The site on this antibiotic biosynthesis monooxygenase from Alphaproteobacteria poses a problem of mixed chemistry. Its helices and strands place aliphatic and aromatic side chains among glutamates, histidines and arginine, so a binder has to cover greasy surface without stranding polar groups away from water.

Target sequence: MTALTIIVEFETHEGREEEFTALIREHARKTLEEEPGCLRFEVIKPIERDGTPIPNKVMVNELYANEAAVTAHENNPRLTRVRAANAPLLKSSRLILARSLSAKTTDQGLTPQQLNASNDD

Starting nanobody (VHH): QLQLVESGGGLVQAGGSMRLSCAASGTGIFAEMGWHRQAPGKQRELVAKIGLFKTDYDDSVKGRFTISRDNTKNTVYLQMNSLKVEDTAVYYCAALPTPYTDLWYWGQGTQVTVSS

Here is the predicted structure of the unmutated complex.
Amino acid sequence: MTALTIIVEFETHEGREEEFTALIREHARKTLEEEPGCLRFEVIKPIERDGTPIPNKVMVNELYANEAAVTAHENNPRLTRVRAANAPLLKSSRLILARSLSAKTTDQGLTPQQLNASNDD
Amino acid sequence: QLQLVESGGGLVQAGGSMRLSCAASGTGIFAEMGWHRQAPGKQRELVAKIGLFKTDYDDSVKGRFTISRDNTKNTVYLQMNSLKVEDTAVYYCAALPTPYTDLWYWGQGTQVTVSS
Repeated sequence: MTALTIIVEFETHEGREEEFTALIREHARKTLEEEPGCLRFEVIKPIERDGTPIPNKVMVNELYANEAAVTAHENNPRLTRVRAANAPLLKSSRLILARSLSAKTTDQGLTPQQLNASNDD
Repeated sequence: QLQLVESGGGLVQAGGSMRLSCAASGTGIFAEMGWHRQAPGKQRELVAKIGLFKTDYDDSVKGRFTISRDNTKNTVYLQMNSLKVEDTAVYYCAALPTPYTDLWYWGQGTQVTVSS
């Protein structure tokens, strides 16, 4: 069984990014609390090369233990409220399903410590 | 804009088979796609849906209908076997781009008529 990454790219309507970010951060926190198969749920801000935030763009990076964990996420009854609350804030979104190519023999992707640049120093 | 284009409907004899297709514009894969149907004077009802890894069918079609997807073309299919007169309806494709929005997209529908 192989760990799965879900990346979602969001574009918010102008002026709605802060509200959406608060909602998706709360969703991330609750998903990690409720779903043992969700191993990571990061809310990420796209930036330019100089570090300037790109307006109205937000992303999430999710790691699930296996297909059953993704199915459990798909079946989480809280998603109905999440979808309804987010819908008026979003202009578009795009989902990417992926598998880590960098994991050696582990079914897990990178941990938060491995992703934290200060841990690599 | 996300657009859904259905094809494959028409007239078929009871006991026959038919395959519906729905092509969606855009990139990436969709969190959920599916088929609903509406017979004259009836409410629109779920027929089948397919998520990233789950499928669900209405009890009336289990064992006869199969939903599948081809992510390379952003296309969902409904293979309908052992068709019954009761399956006569307009069939609508539906798609949800990500699990974090309630912005469902619907096709215009395709008529399926099953004659005895």

All structures and binding outcomes here come from a prediction model's assessment of the interface, not from measurement. Numbering runs sequentially along each chain rather than following an antibody scheme. Swaps are always in the binder, and each variant is compared with the reference, the best design up to that point.

## E32Q+L52R

E32Q+L52R comes out far behind the starting design in the prediction. In the reference, binder Leu52 in CDR2 lies against target Val70 and Glu74, while Glu32 in CDR1 grazes target Arg83. The variant cannot be placed reliably, so contacts do not explain the loss.

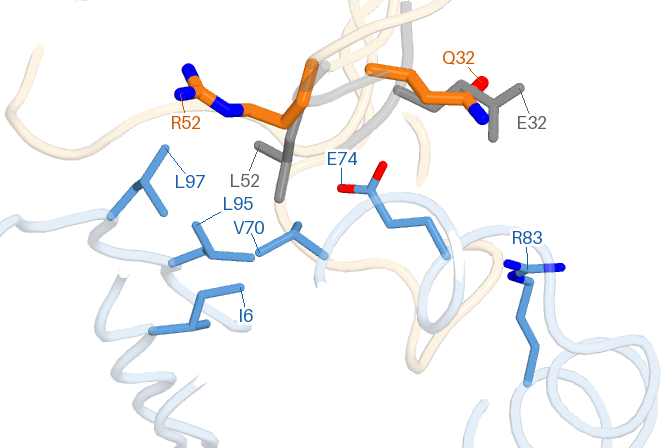
L52R and E32Q near target Val70, Glu74 and Arg83, with old side chains gray, new ones orange and target residues blue. Throughout, dashed lines are the polar contacts of just the one model drawn; a bond that most other predictions lack is treated as absent in the text.

## E32Y+W104D

Computed binding goes down with E32Y+W104D. Binder Glu32 is marginal to the interface, and Trp104 in CDR3 has no lasting target contact. The variant's position is uncertain; the swaps may disturb the nanobody's own loops.

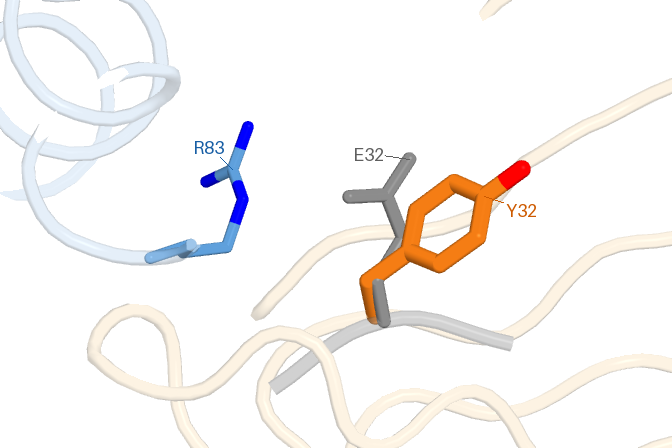
E32Y beside target Arg83.

## K54T+L103N

K54T+L103N comes out ahead in the prediction and becomes the reference. In CDR2, Thr54 gives up lysine's hydrogen bond to target Asn75, keeps contact with Glu74 and adds Thr71. In CDR3, Leu103 only brushes target Ala87 and Leu90, whereas asparagine rests on Ala87 and hydrogen-bonds to its backbone. Binder Phe53 also gains a backbone hydrogen bond to target Glu74. Compact polar side chains seem to suit these helices, though neither swap is isolated.

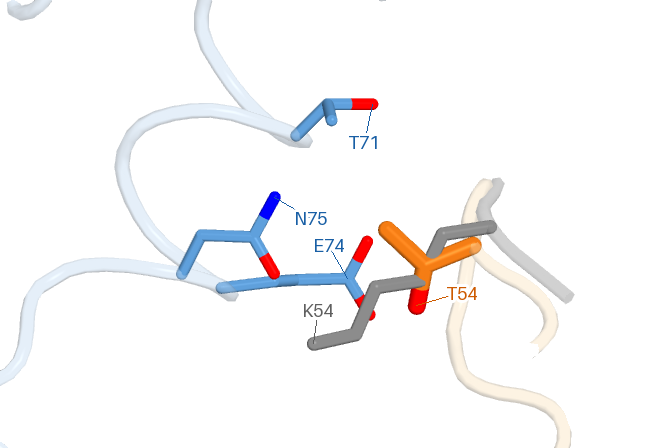
K54T with target Thr71, Glu74 and Asn75.

## G28A+T98N

With G28A+T98N, computed binding goes up, and both swaps are carried forward. Ala28 in CDR1 makes no consistent contact. Asn98 in CDR3 retains threonine's contact with target Val8 and hydrogen bond to Ser93, but trades Arg94 and Leu95 for Phe10. Nearby, binder Tyr100 leaves target Val8 and picks up Ile24 and Val82. The loop may sit better, but either swap could be responsible.

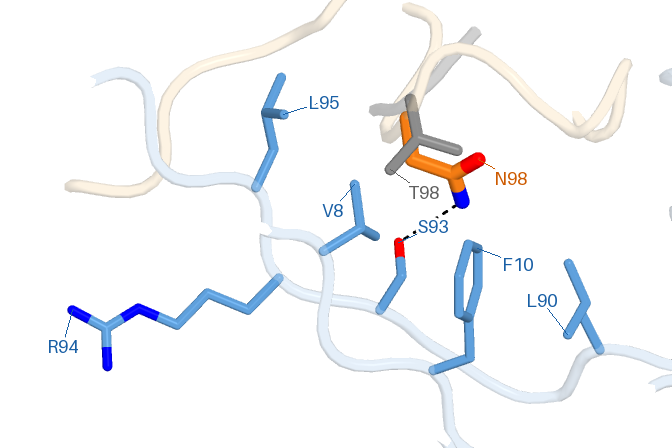
T98N among target Val8, Phe10, Ser93 and Leu95.

## F53Y+Y100H

F53Y+Y100H falls behind in the prediction. Binder Tyr100 occupies a pocket lined by target Phe10, Ile24, His27, Phe41, Leu79 and Val82, and hydrogen-bonds to Glu62 and His73. Histidine bonds to target His27 and Glu62 but loses His73, Leu79 and Val82, suggesting that it underfills the pocket. Binder Tyr53 also loses phenylalanine's contact with target Leu97, so the cost may be shared.

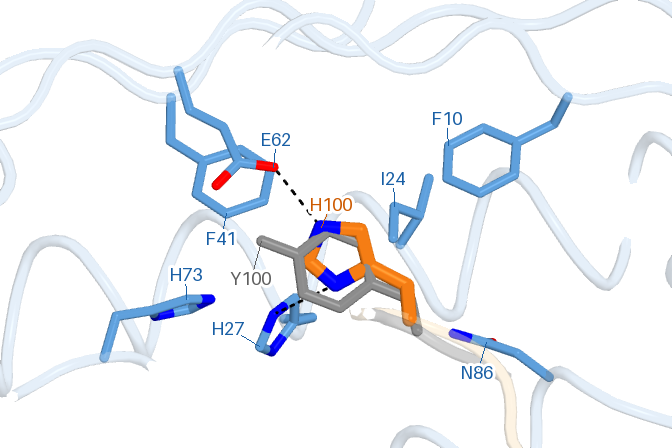
Y100H with target Phe10, His27, Glu62 and His73.

## N98S

N98S leaves computed binding about level, and the reference keeps Asn98. Serine preserves the hydrogen bond to target Ser93 without reaching Val8 or Phe10. That packing appears dispensable, perhaps because binder Pro99 now covers target Val8.

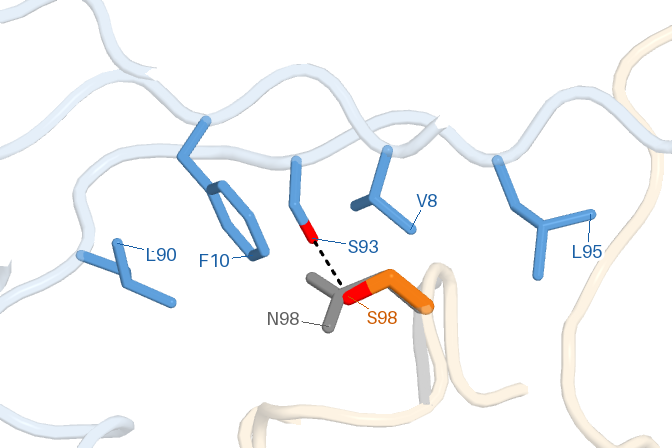
N98S near target Val8, Phe10 and Ser93.

## Y100Q+N103M

Computed binding drops sharply with Y100Q+N103M. The swaps remove both the ring that fills the pocket and the amide that bonds to target Ala87. Either loss could matter, but there is no dependable model of the complex to inspect.

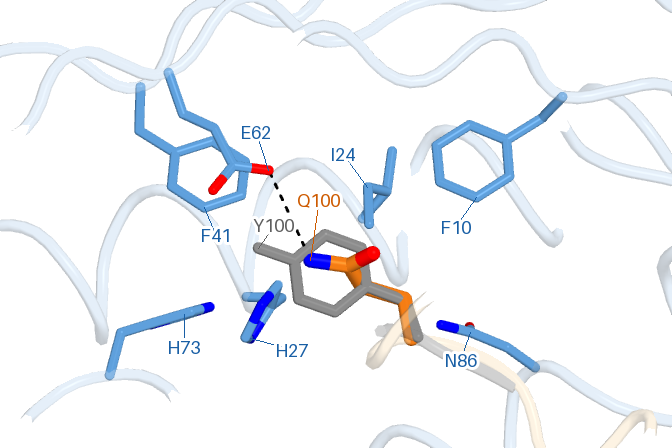
Y100Q with target Phe10, Phe41, Glu62 and His73.

## Y100F

Y100F alone comes out far behind in the prediction. Phenylalanine still lies against target Phe10, Ile24, His27 and Phe41, but without a hydroxyl it loses the hydrogen bonds to Glu62 and His73. The likely lesson is that a ring filling this pocket must also supply a partner for the polar groups it shields from water.

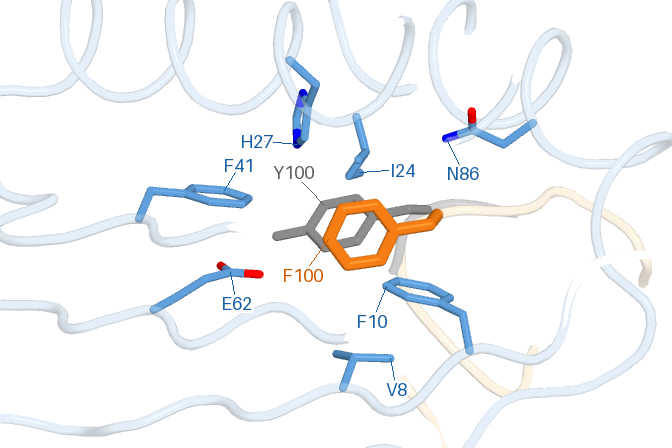
Y100F among target Phe10, Ile24, Phe41 and Glu62.

## D102E+N103K

The prediction puts D102E+N103K far behind. Binder Glu102 keeps aspartate's contact with target Arg83 and adds Ala84. Binder Lys103 loses the packing and hydrogen bond at target Ala87 and merely skims Lys91, where its positive charge may be unwelcome.

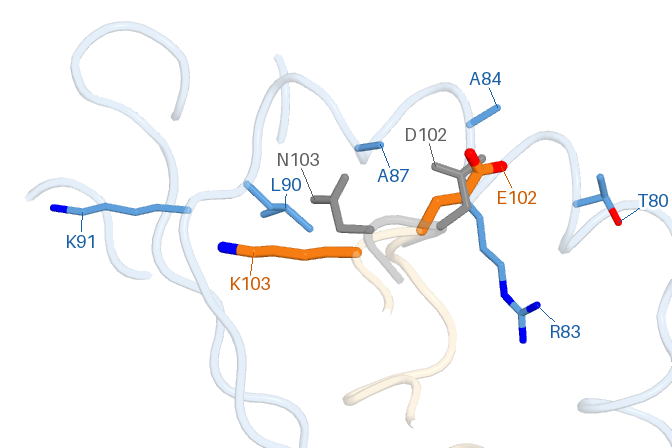
D102E and N103K with target Arg83, Ala84, Ala87 and Lys91.

## L96F+T101V

L96F+T101V sends computed binding steeply down. In CDR3, Phe96 meets target Arg83 as leucine does, and Val101 firms up a faint contact with target Leu90. These local contacts do not explain the drop. Binder Ile29, however, loses its packing along target Leu95, Ile96 and Leu97, which may reflect a wider shift.

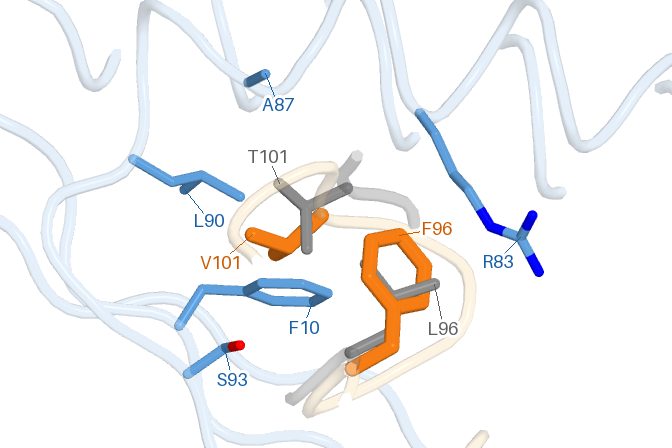
T101V and L96F near target Arg83, Ala87 and Leu90.

## I29H+Y100F

I29H+Y100F trails the reference by a wide margin in the prediction. Binder Ile29 covers the target strand from Leu95 to Leu97, while the more polar histidine hardly reaches Leu95. Binder Phe100 again lacks the bonds to target Glu62 and His73. Since Y100F is so costly alone, the share due to I29H is unknown.

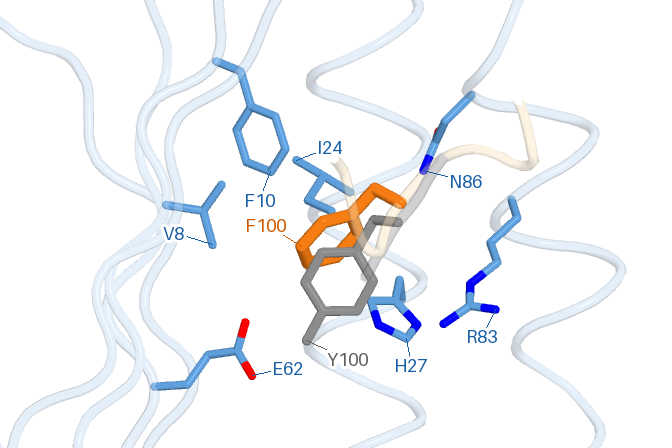
Y100F with target Val8, Phe10, His27 and Glu62.

## Y100E

Computed binding goes far down with Y100E. Glutamate hydrogen-bonds to target His27 and His73, but abandons Phe10, Ile24 and Phe41 and brings a negative charge close to Glu62. Hydrogen bonds apparently cannot make up for lost aromatic packing and probable repulsion.

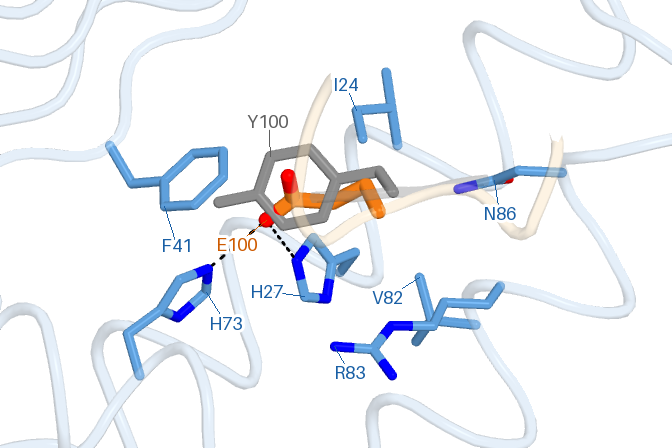
Y100E among target His27, Phe41, His73 and Val82.

## F30V+D102L

F30V+D102L lands far behind in the prediction. In CDR1, Val30 loses phenylalanine's glancing contact with target Leu95. Binder Leu102 touches target Arg83 and Ala84 but offers the arginine no opposite charge, and binder Tyr100 loses packing against target Glu62. Lost charge pairing and altered loop support are both plausible causes.

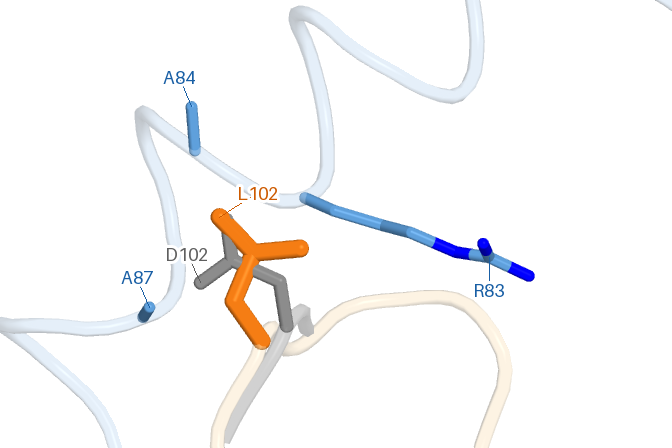
D102L beside target Arg83, Ala84 and Ala87.

## L52A

L52A lowers computed binding. Alanine keeps the backbone hydrogen bond to target Glu74 but no longer reaches Val70, and neighbouring binder Phe53 loses its own backbone bond to that glutamate. Leucine's bulk probably helps seat CDR2 on this helix.

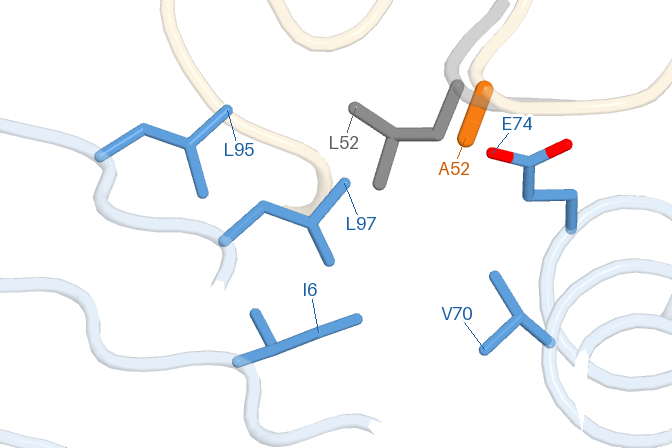
L52A with target Val70, Glu74 and Leu95.

## L52Y+N103R

L52Y+N103R comes out far behind in the prediction. Larger side chains replace the leucine on target Val70 and the asparagine on target Ala87. Crowding is possible, but the variant has no trustworthy placement to confirm it.

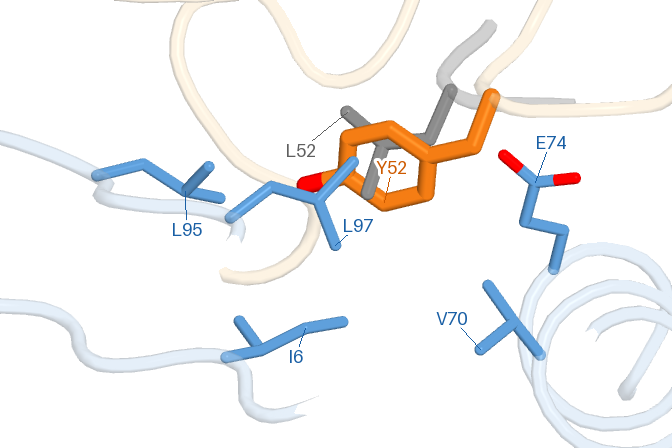
L52Y near target Ile6, Val70 and Glu74.

## D102E

D102E by itself makes little difference to computed binding and is not kept. Glutamate preserves the charge and the contact with target Arg83, adding Ala84. This tolerance points to N103K as the main liability in D102E+N103K.

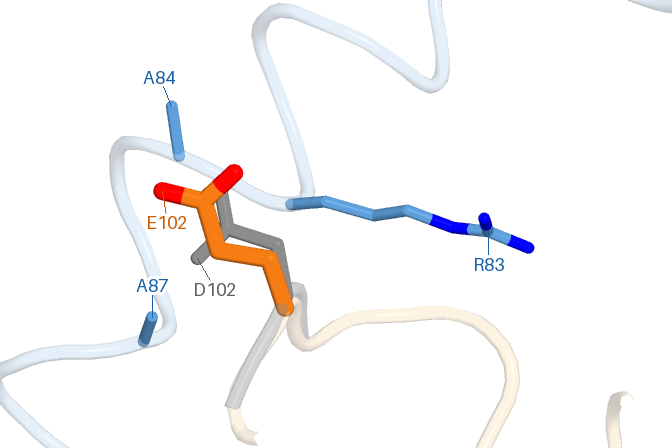
D102E with target Arg83, Ala84 and Ala87.

## G51R

Computed binding goes up with G51R, which joins the reference. Gly51 in CDR2 scarcely meets target Glu74, whereas arginine lies against it, forms a salt bridge with it and hydrogen-bonds to target Asn75. These gains appear to outweigh the loss of contacts from binder Phe53 and Thr54 to target Glu74, and of a salt bridge between binder Glu32 and target Arg83.

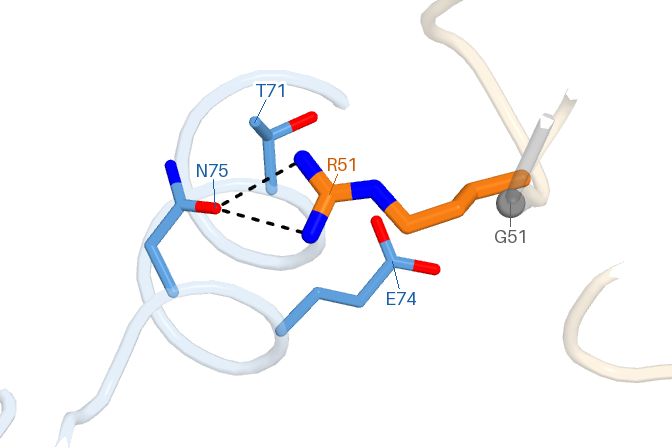
G51R beside target Thr71, Glu74 and Asn75.

## L52H+P97H

L52H+P97H ends up behind in the prediction. Binder His52 touches target Leu95 but loses the backbone bond to Glu74, and binder Phe53 comes off target Leu97. Binder His97, like proline, only grazes target Ser93 and Leu95. The contacts implicate CDR2, although removing proline could also loosen CDR3.

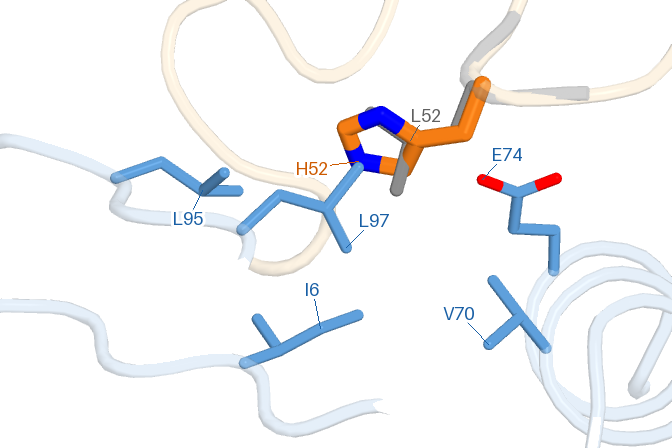
L52H with target Val70, Glu74, Leu95 and Leu97.

## N98T

N98T roughly ties with the reference in the prediction, so binder Asn98 stays. Threonine spreads over target Val8, Ser93, Arg94 and Leu95 without the hydrogen bond to Ser93, while CDR2 loses a salt bridge and a backbone bond to target Glu74. Added packing may offset those losses. The tie also cautions against crediting asparagine alone for the G28A+T98N result.

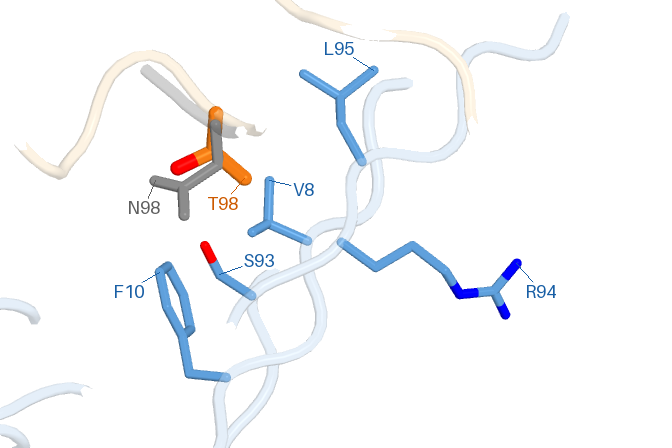
N98T among target Val8, Ser93, Arg94 and Leu95.

## The overall design and the site

The best design carries G28A+G51R+K54T+T98N+L103N. It comes out far ahead of the start in the prediction, with a confidently modelled interface.

Final sequence: QLQLVESGGGLVQAGGSMRLSCAASGTAIFAEMGWHRQAPGKQRELVAKIRLFTTDYDDSVKGRFTISRDNTKNTVYLQMNSLKVEDTAVYYCAALPNPYTDNWYWGQGTQVTVSS

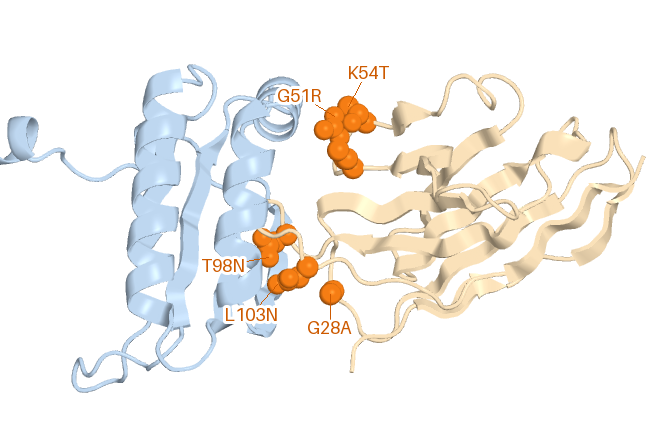
The whole final complex, with the target pale blue, the binder pale orange and side chains that differ from the start as orange spheres.

Above all, the predictions favor tyrosine at binder position 100, with its ring in the hydrophobic pocket and its hydroxyl available to target Glu62 and His73. Around it in CDR3, they favor a small polar residue at 98, either acid at 102 beside target Arg83, and asparagine at 103 against the backbone of target Ala87.

In CDR2, they favor Arg51 paired with target Glu74 and Asn75, leucine at binder position 52, and threonine at 54 on target Thr71. Binder Phe53 covers target Leu4, Glu67, Val70 and Leu97, and binder Ile29 covers target Leu95, although positions 29, 53 and 54 are varied only in pairs.

The clearest things to avoid, on these predictions, are removing the hydroxyl or placing an acid at binder position 100, trimming 52 to alanine, and putting lysine at 103. Paired swaps also argue, less firmly, against large polar residues at 52, other long side chains at 103 and a hydrophobic residue at 102.